The target is a cyclic nucleotide-binding domain-containing protein from the Terrabacteria group.

Target sequence: MAKDDKLDRLARVALFRACSQAELRHIARLAEDVSIAAGDEVVREGTEGREFFAIAEGTATVTRGGGPVATLGPGDYFGELALLGGVPRDASVTAATNMQVIVMGHREFLGLLAEVPSLNAKILAGLARRLHDADVALGGGLRVL

Starting minibinder sequence: MSDYEIYLAFWAELLEQIPETEKREGESSDEYADRIWERKQAFKEEFMREHGVDDAFLAYLAI

Co-folded model of the target and the binder:
Amino acid sequence: MAKDDKLDRLARVALFRACSQAELRHIARLAEDVSIAAGDEVVREGTEGREFFAIAEGTATVTRGGGPVATLGPGDYFGELALLGGVPRDASVTAATNMQVIVMGHREFLGLLAEVPSLNAKILAGLARRLHDADVALGGGLRVL
Amino acid sequence: MSDYEIYLAFWAELLEQIPETEKREGESSDEYADRIWERKQAFKEEFMREHGVDDAFLAYLAI
């Protein structure tokens, strides 16, 4: 995969949107750009994983206990529990379409967060977005105070 | 607090601690990453004790 194509994909991931070009090149050196065929299982519930994933292209279905619980698309990420270590995957993630994903090991991801603190706010915002989307899908409101 | 508010508080507090773990003079990048990891595990244990939650709670709300 050409280096320019990888940097272009990284720049399109919402998590990395505000990163400088120097930061994007740093991420590109730490991360692997992986193609995944539709139907392939990316992570399996109950297994230990030490990888963080960010979706550049395509969509994935998240299942828990055999039932769908979410759909992820470009700009979404999963596997942030890799930061906790020793925690089995609590859901399976399967490619719904052909996908391009950015993959990073937990040590590389942890080091990146320490060196580029602006990503912390983006991770938190993405988590909050997931909770909001889940609440809307279930027809509930968040607590109002 | 709702389960989701506890989960978001966990991540907000965890993410704040990572940049506060400054690299020491003479410390290699690998040694630094290990030390951040250890601090993260200690934080996780303390947070879980303070809020009466466990690993299953955190994993249940994760993807």
């Amino acid at each position: 995969m050409a280096k320019d194509d990888k940097l272009d994909r990284l720049a399109r991931v919402a998590l990395f949107r505000a990163c400088s070009q120097a930061e994007l090149r740093h991420i590109a050196r730490l991360a692997e750009d992986v193609s995944i065929a539709a139907g392939d299982e990316v992570v399996r519930e109950g297994t230990e994983g030490r990888e963080f994933f960010a979706i550049a292209e395509g969509t994935a279905t998240v299942t828990r206990g055999g039932g769908p619980v979410a759909t992820l698309g470009p700009g979404d990420y999963f596997g942030e529990l890799a930061l906790l270590g020793g925690v089995p995957r609590d859901a399976s993630v399967t490619a719904a379409t052909n996908m391009q994903v950015i993959v990073m090991g937990h040590r590389e991801f942890l080091g990146l967060l320490a060196e580029v603190p602006s990503l912390n706010a983006k991770i938190l915002a993405g988590l909050a977005r997931r909770l909001h989307d889940a609440d809307v899908a279930l027809g509930g409101g968040l607590r109002v105070l | 607090m709702s389960d989701y508010e506890i989960y978001l508080a966990f991540w907000a507090e965890l993410l704040e601690q990572i940049p506060e773990t400054e690299k020491r003079e003479g410390e290699s990048s690998d040694e630094y990453a290990d030390r951040i990891w250890e601090r993260k595990q200690a934080f996780k244990e303390e947070f879980m004790r303070e809020h009466g939650v466990d690993d299953a709670f955190l994993a249940y709300l994760a993807i």

All structures and outcomes described here are computed predictions, and none has been tested by experiment.

## Round 1: Ile36

Carrying tryptophan in place of Ile36, the binder is predicted to bind worse than the starting design. The isoleucine, in helix 2, rests against the target's Leu110, whereas the variant cannot be placed reliably. The indole may be too bulky for this site, and isoleucine stays.

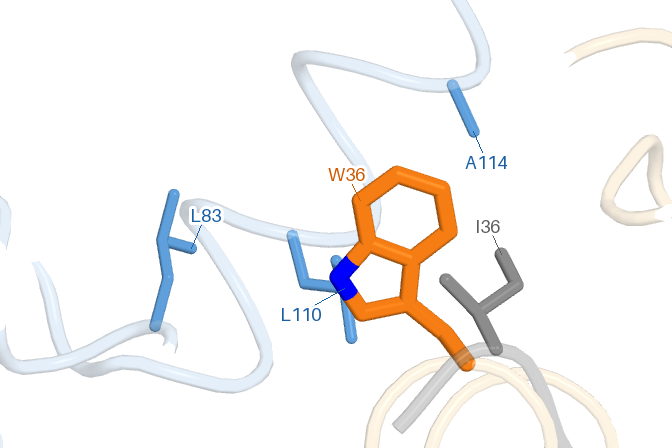
Tryptophan (orange) in place of Ile36 (gray), overlaid on the earlier pose beside target Leu83, Leu110 and Ala114 (blue). These views use one predicted model apiece and draw its polar contacts as dashes; a bond that most other predictions lack is treated as absent in the text.

## Round 2: Leu61

With phenylalanine in place of Leu61, predicted engagement of the target strengthens. The leucine, in helix 3, has no steady partner, but the ring reaches the target's Leu131, plausibly burying more nonpolar surface. Among other adjustments, the binder's Trp11 trades target Leu81 for Leu84. The variant becomes the running best.

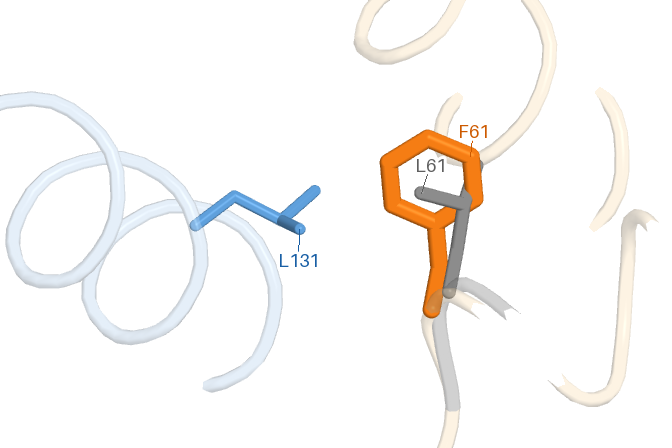
Phenylalanine in place of Leu61, with target Leu131.

## Round 3: Tyr4

Phenylalanine in place of Tyr4 gives a variant expected to bind far worse. The tyrosine, in helix 1, lies against the target's Leu131 and Asp135, and without its hydroxyl no dependable complex emerges. A polar tip may be needed beside the aspartate. Tyrosine is retained.

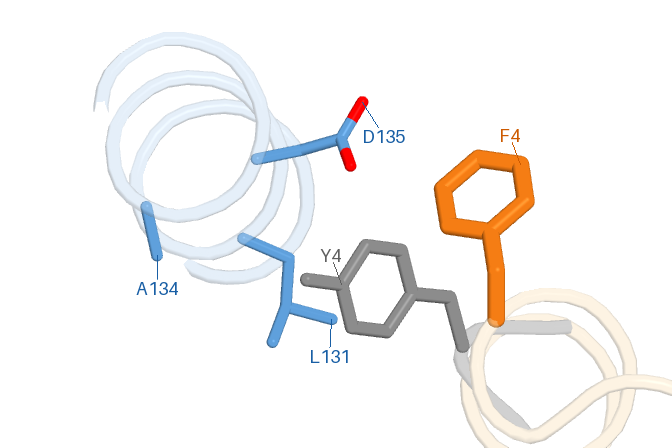
Phenylalanine in place of Tyr4, overlaid on the earlier pose beside target Leu131, Ala134 and Asp135.

## Round 4: Ala62

For serine in place of Ala62, the computed result is a gain in binding over the running best. Both residues, in the terminal loop, touch the target's Glu80 and Leu81, and the serine lacks alanine's backbone hydrogen bond to target Arg64. The contacts do not explain the gain, but serine is carried forward.

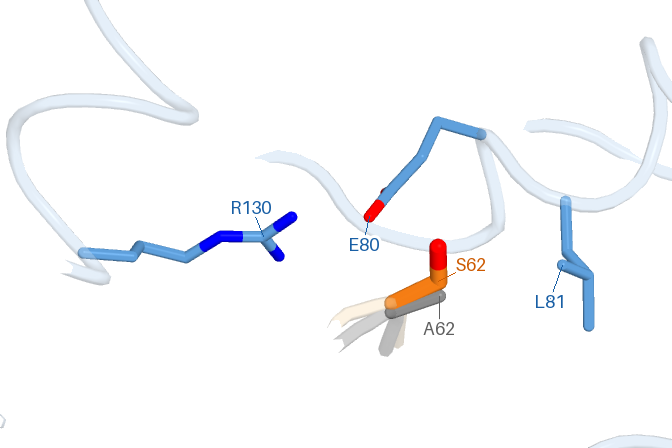
Serine in place of Ala62, with target Glu80, Leu81 and Arg130.

## Round 5: Lys40

Carrying methionine in place of Lys40, the binder is predicted to bind better than the running best. This helix 2 position meets the target's Leu83 and Leu110. Methionine keeps both contacts and probably suits the leucines because it is uncharged. The lysine's hydrogen bond to the Leu83 backbone passes to the binder's Gln41, while binder Leu14 and Lys44 settle against target Leu84. Methionine is kept.

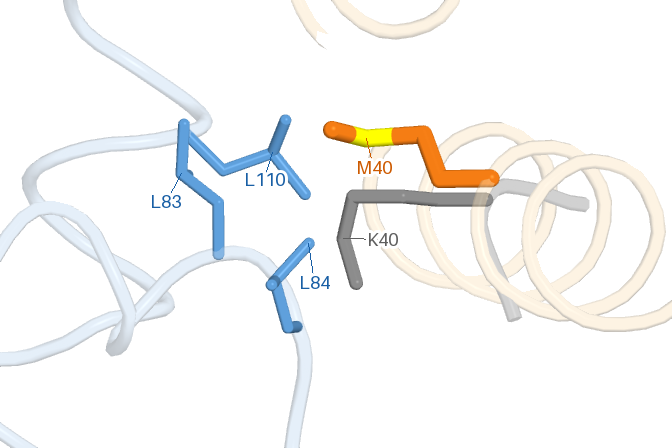
Methionine in place of Lys40, with target Leu83, Leu84 and Leu110.

## Round 6: Trp37

With serine in place of Trp37, modelled engagement is essentially unchanged. The tryptophan spreads from helix 2 across the target's Leu83, Leu84, Gly85, His106 and Leu110. Serine offers a hydrogen bond to His106 instead, which may offset the lost packing. The running best stands.

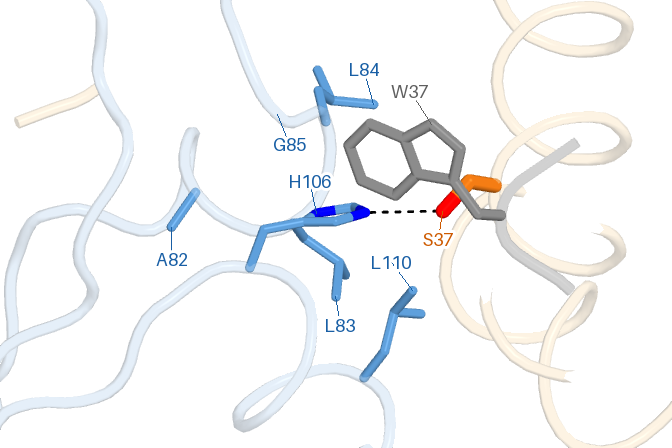
Serine in place of Trp37, with target Leu83, Leu84, Gly85, His106 and Leu110.

## Round 7: Tyr4

Lysine in place of Tyr4 gives a variant expected to bind about as well. It maintains contact with the target's Leu131 but exchanges a hydrogen bond to that residue's backbone for a salt bridge with target Asp135. Set beside phenylalanine, this suggests that a polar end matters more than a ring. Tyrosine stays.

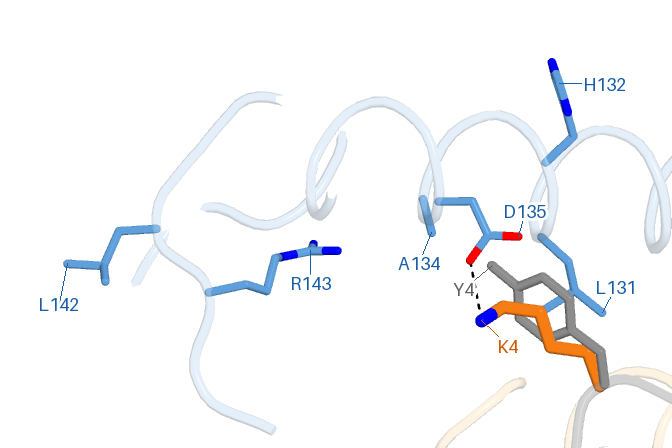
Lysine in place of Tyr4, with target Leu131, Asp135 and their neighbours.

## Round 8: Pro19

For isoleucine in place of Pro19, computed binding is level with the running best. The proline, in helix 1, only grazes the target's Asn120, and isoleucine is similarly marginal against target Pro117 and Asn120. There seems little surface to bury, and the substitution is not adopted.

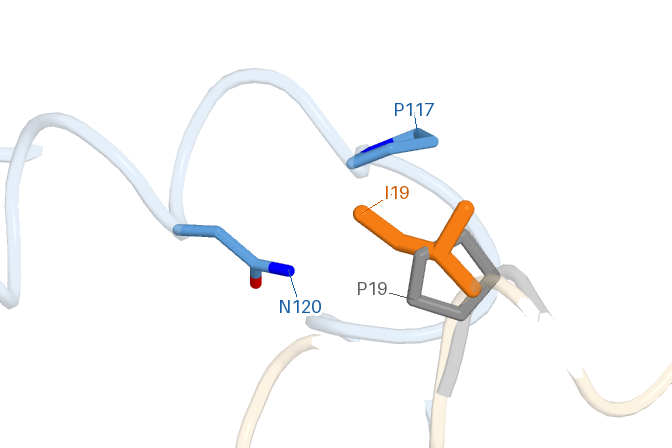
Isoleucine in place of Pro19, with target Pro117 and Asn120.

## Round 9: Asp30

Carrying glutamine in place of Asp30, the binder is predicted to bind like the running best. Either residue leans from helix 2 against the target's Arg107, so the negative charge appears dispensable in this design. Aspartate remains.

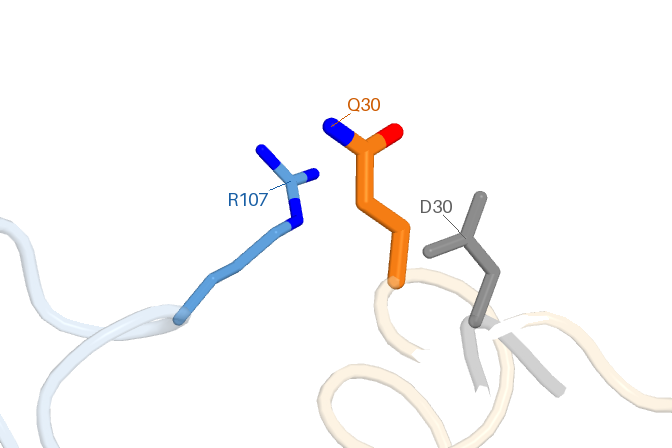
Glutamine in place of Asp30, with target Arg107.

## Round 10: Ile18 and Tyr60

With arginine in place of Ile18 and tryptophan in place of Tyr60, predicted engagement falls sharply. The isoleucine, in helix 1, covers the target's Leu110, Leu113 and Ala114, which arginine abandons for target Pro117. In helix 3, tryptophan preserves the tyrosine's packing and backbone hydrogen bond with target Arg64. Losing the nonpolar patch is the likelier cause, although the substitutions are not tested apart. Neither is kept.

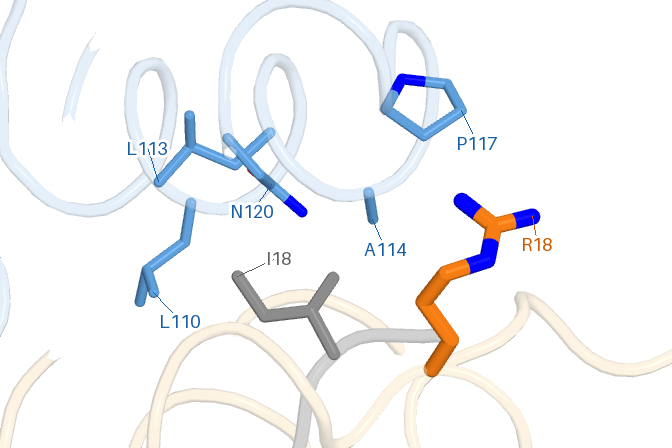
Arginine in place of Ile18, with target Leu110, Leu113, Ala114 and Pro117.

## Round 11: Leu15

Lysine in place of Leu15 gives a variant expected to bind far worse. The leucine, in helix 1, fits against the target's Ile123 and Asn120, with a backbone hydrogen bond to the latter. The variant finds no reliable binding position, perhaps because burying a charge beside Ile123 is costly. Leucine is retained.

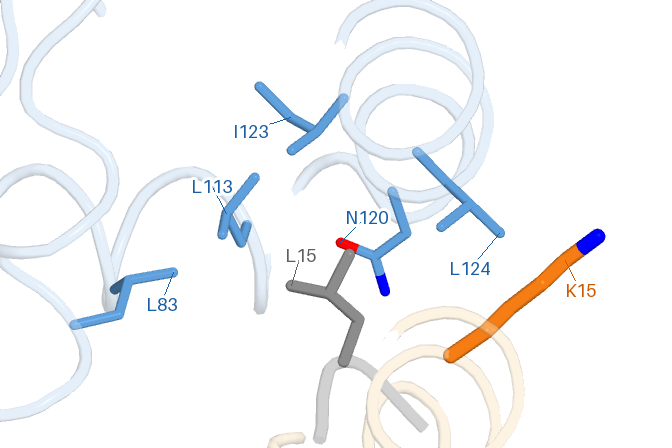
Lysine in place of Leu15, overlaid on the earlier pose near target Asn120, Ile123 and Leu124.

## Round 12: Trp37

For asparagine in place of Trp37, the computed result is a gain in binding. Like serine, it gives up the broad indole contact for a hydrogen bond to the target's His106, and the binder's Gln41 moves its hydrogen bond from the backbone of target Leu83 to that of Leu84. Since serine only breaks even, these bonds alone cannot explain the gain; the amide may offer better reach or geometry. Asparagine joins the running best.

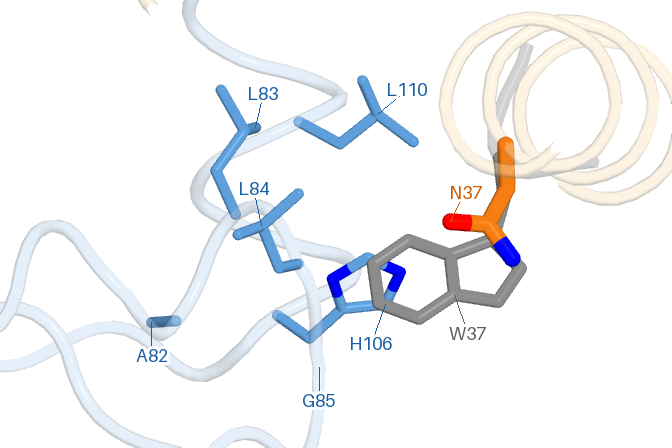
Asparagine in place of Trp37, with target Leu83, Leu84, His106 and Leu110.

## Round 13: Tyr7 and Tyr60

Carrying arginine in place of Tyr7 and lysine in place of Tyr60, the binder is predicted to bind far worse. Tyr7, in helix 1, hydrogen-bonds to the target's Glu80 and touches its Leu131, whereas arginine pairs with target Asp135. The lysine loses Tyr60's hold on target Arg64 and Leu145 and scarcely reaches Asp90. The binder shifts, and its Leu15 parts from target Asn120. Either substitution could be responsible, and both are dropped.

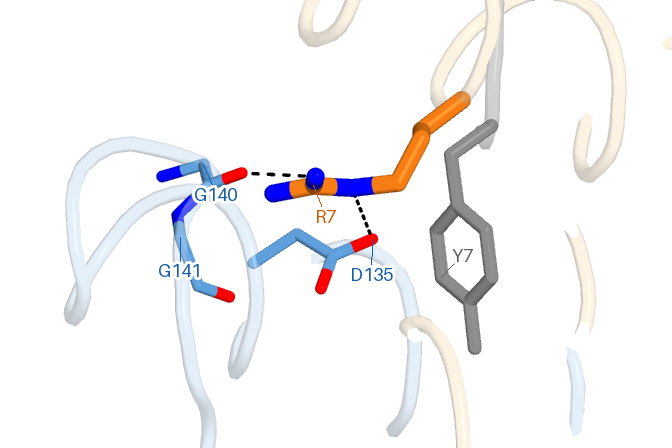
Arginine in place of Tyr7, with the old binder overlaid on the new pose near target Asp135, Gly140 and Gly141.

## Round 14: Phe10 and Ile36

With tyrosine in place of Phe10 and methionine in place of Ile36, modelled engagement weakens. Position 10, in helix 1, still meets the target's Leu84, and position 36 its Leu110. The binder's Gln41 loses its hydrogen bond to the Leu84 backbone, but other contacts form, leaving the cause unclear. Neither substitution is kept.

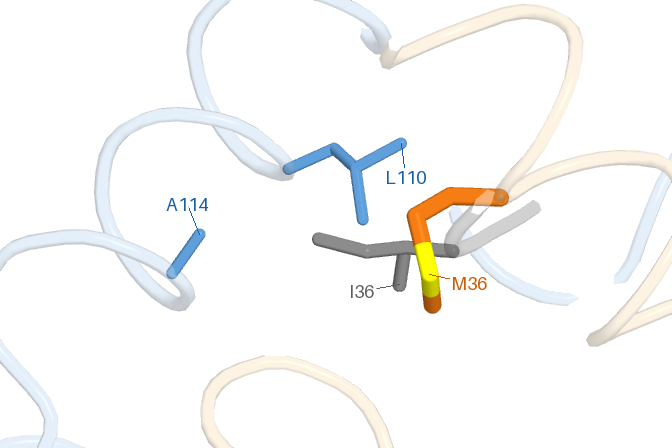
Methionine in place of Ile36, with target Leu110 and Ala114.

## Round 15: Phe61

Glutamine in place of Phe61 gives a variant expected to bind far worse. The ring lies against the target's Leu131 and Leu145, while the amide variant yields no trustworthy placement. As leucine is also inferior here, the site seems to favor both size and nonpolar character. Phenylalanine stays.

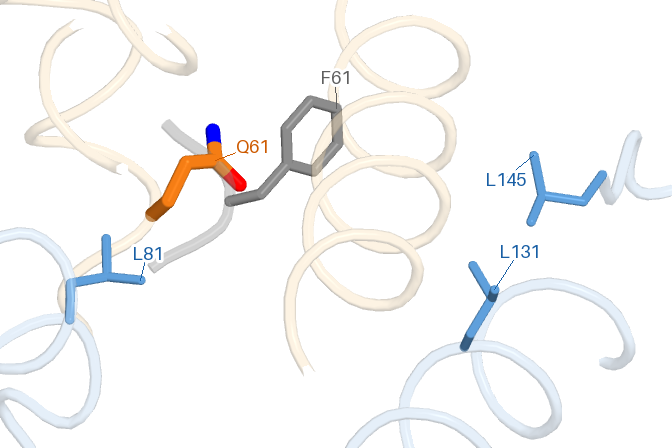
Glutamine in place of Phe61, with target Leu81, Leu131 and Leu145.

## Round 16: Ser29 and Ala33

For arginine in place of Ser29 and leucine in place of Ala33, computed binding improves on the running best. The small helix 2 residues make little contact: serine has no steady partner, and alanine just brushes the target's Leu110. Arginine now forms a salt bridge with target Glu115, and leucine nestles against target Arg107, Leu110 and Gly111. Either or both may supply the gain, and they go forward together.

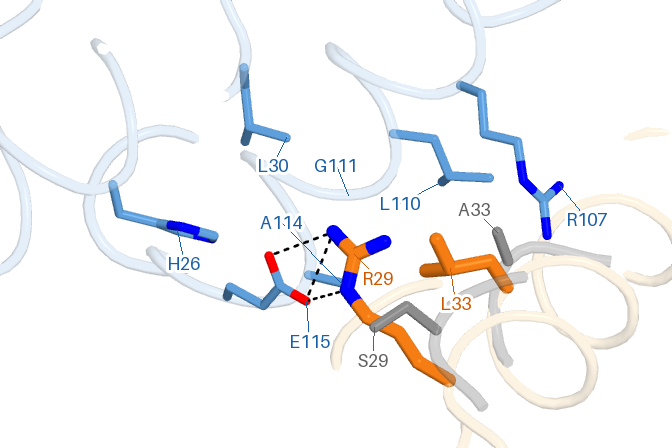
Arginine in place of Ser29 and leucine in place of Ala33, with target Arg107, Leu110, Gly111 and Glu115.

## Round 17: Ile18

Carrying tyrosine in place of Ile18, the binder is predicted to bind far worse. The ring retains the target's Leu110, Leu113 and Ala114 and adds Leu83, yet the binder's Phe61 loses target Leu131. Extra bulk here may disturb the fit elsewhere, so added local contact need not help. Isoleucine is retained.

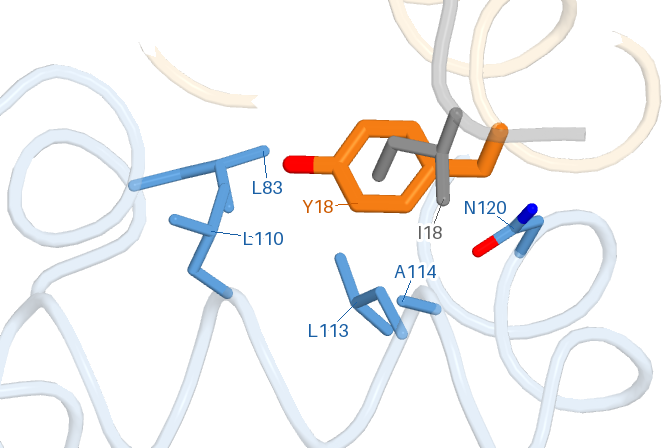
Tyrosine in place of Ile18, with target Leu83, Leu110, Leu113 and Ala114.

## Round 18: Tyr4

With lysine in place of Tyr4, now in the updated design, predicted engagement holds steady. Tyrosine touches the target's Leu131, Asp135 and Leu142. Lysine keeps Leu131 and forms a salt bridge with Asp135, which may compensate for losing Leu142. The running best is unchanged.

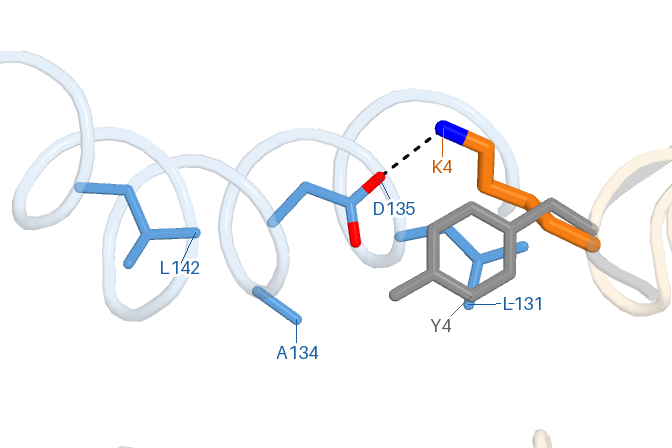
Lysine in place of Tyr4, with target Leu131, Asp135 and Leu142.

## Round 19: Pro19

Asparagine in place of Pro19 gives a variant expected to bind about the same. Proline skims the target's Asn120, and asparagine is just as faint against that residue and target Pro117. With polar and nonpolar replacements both neutral, the position appears peripheral. Proline stays.

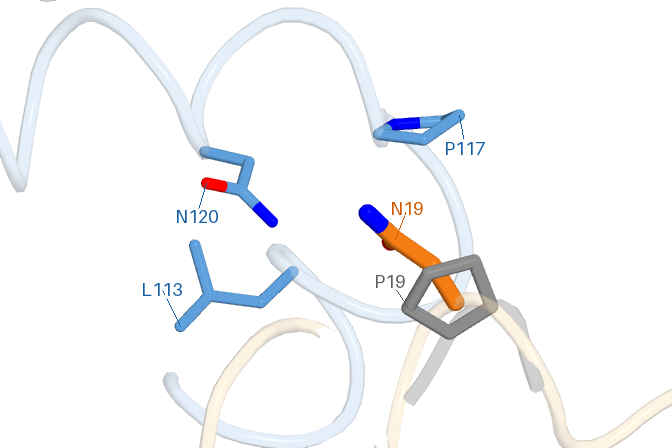
Asparagine in place of Pro19, with target Leu113, Pro117 and Asn120.

## The resulting design

The best design overall comes from round 16 and carries the new residues Arg29, Leu33, Asn37, Met40, Phe61 and Ser62. It is predicted to bind far better than the starting design, and its interface is modelled with confidence.

Final sequence: MSDYEIYLAFWAELLEQIPETEKREGESRDEYLDRINERMQAFKEEFMREHGVDDAFLAYFSI

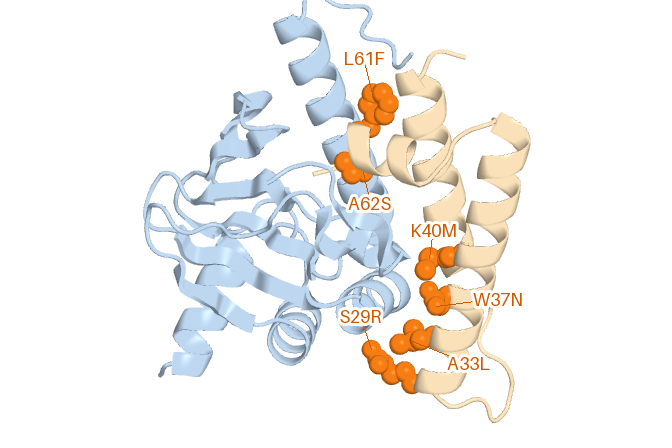
The final complex, with the target pale blue, the binder pale orange and the substituted side chains as orange spheres.

## What the target wants

The predictions favor a nonpolar core of closely matched size. On helix 1, aliphatic Leu15 meets the target's Ile123, and Ile18 its Leu110, Leu113 and Ala114. The binder's Leu8 and Trp11 cover target Leu127, though neither is varied. Helix 2 does best with Ile36 and uncharged Met40 beside target Leu110, and helix 3 with an aromatic ring at position 61 against target Leu131.

Around this core, the predictions favor complementary polar groups: tyrosine or lysine at binder position 4 near target Asp135, and asparagine at 37 for target His106. Arg29, facing target Glu115, and the nonpolar Leu33 are supported only as a pair. So is keeping Tyr7 and Tyr60, which hydrogen-bond to target Glu80 and Arg64.

The changes to avoid in the binder, on these predictions, are lysine at 15, large or charged residues at 18, tryptophan at 36, a wholly nonpolar ring at 4 and a polar amide at 61. The substitutions tried at 19 and 30 make little difference.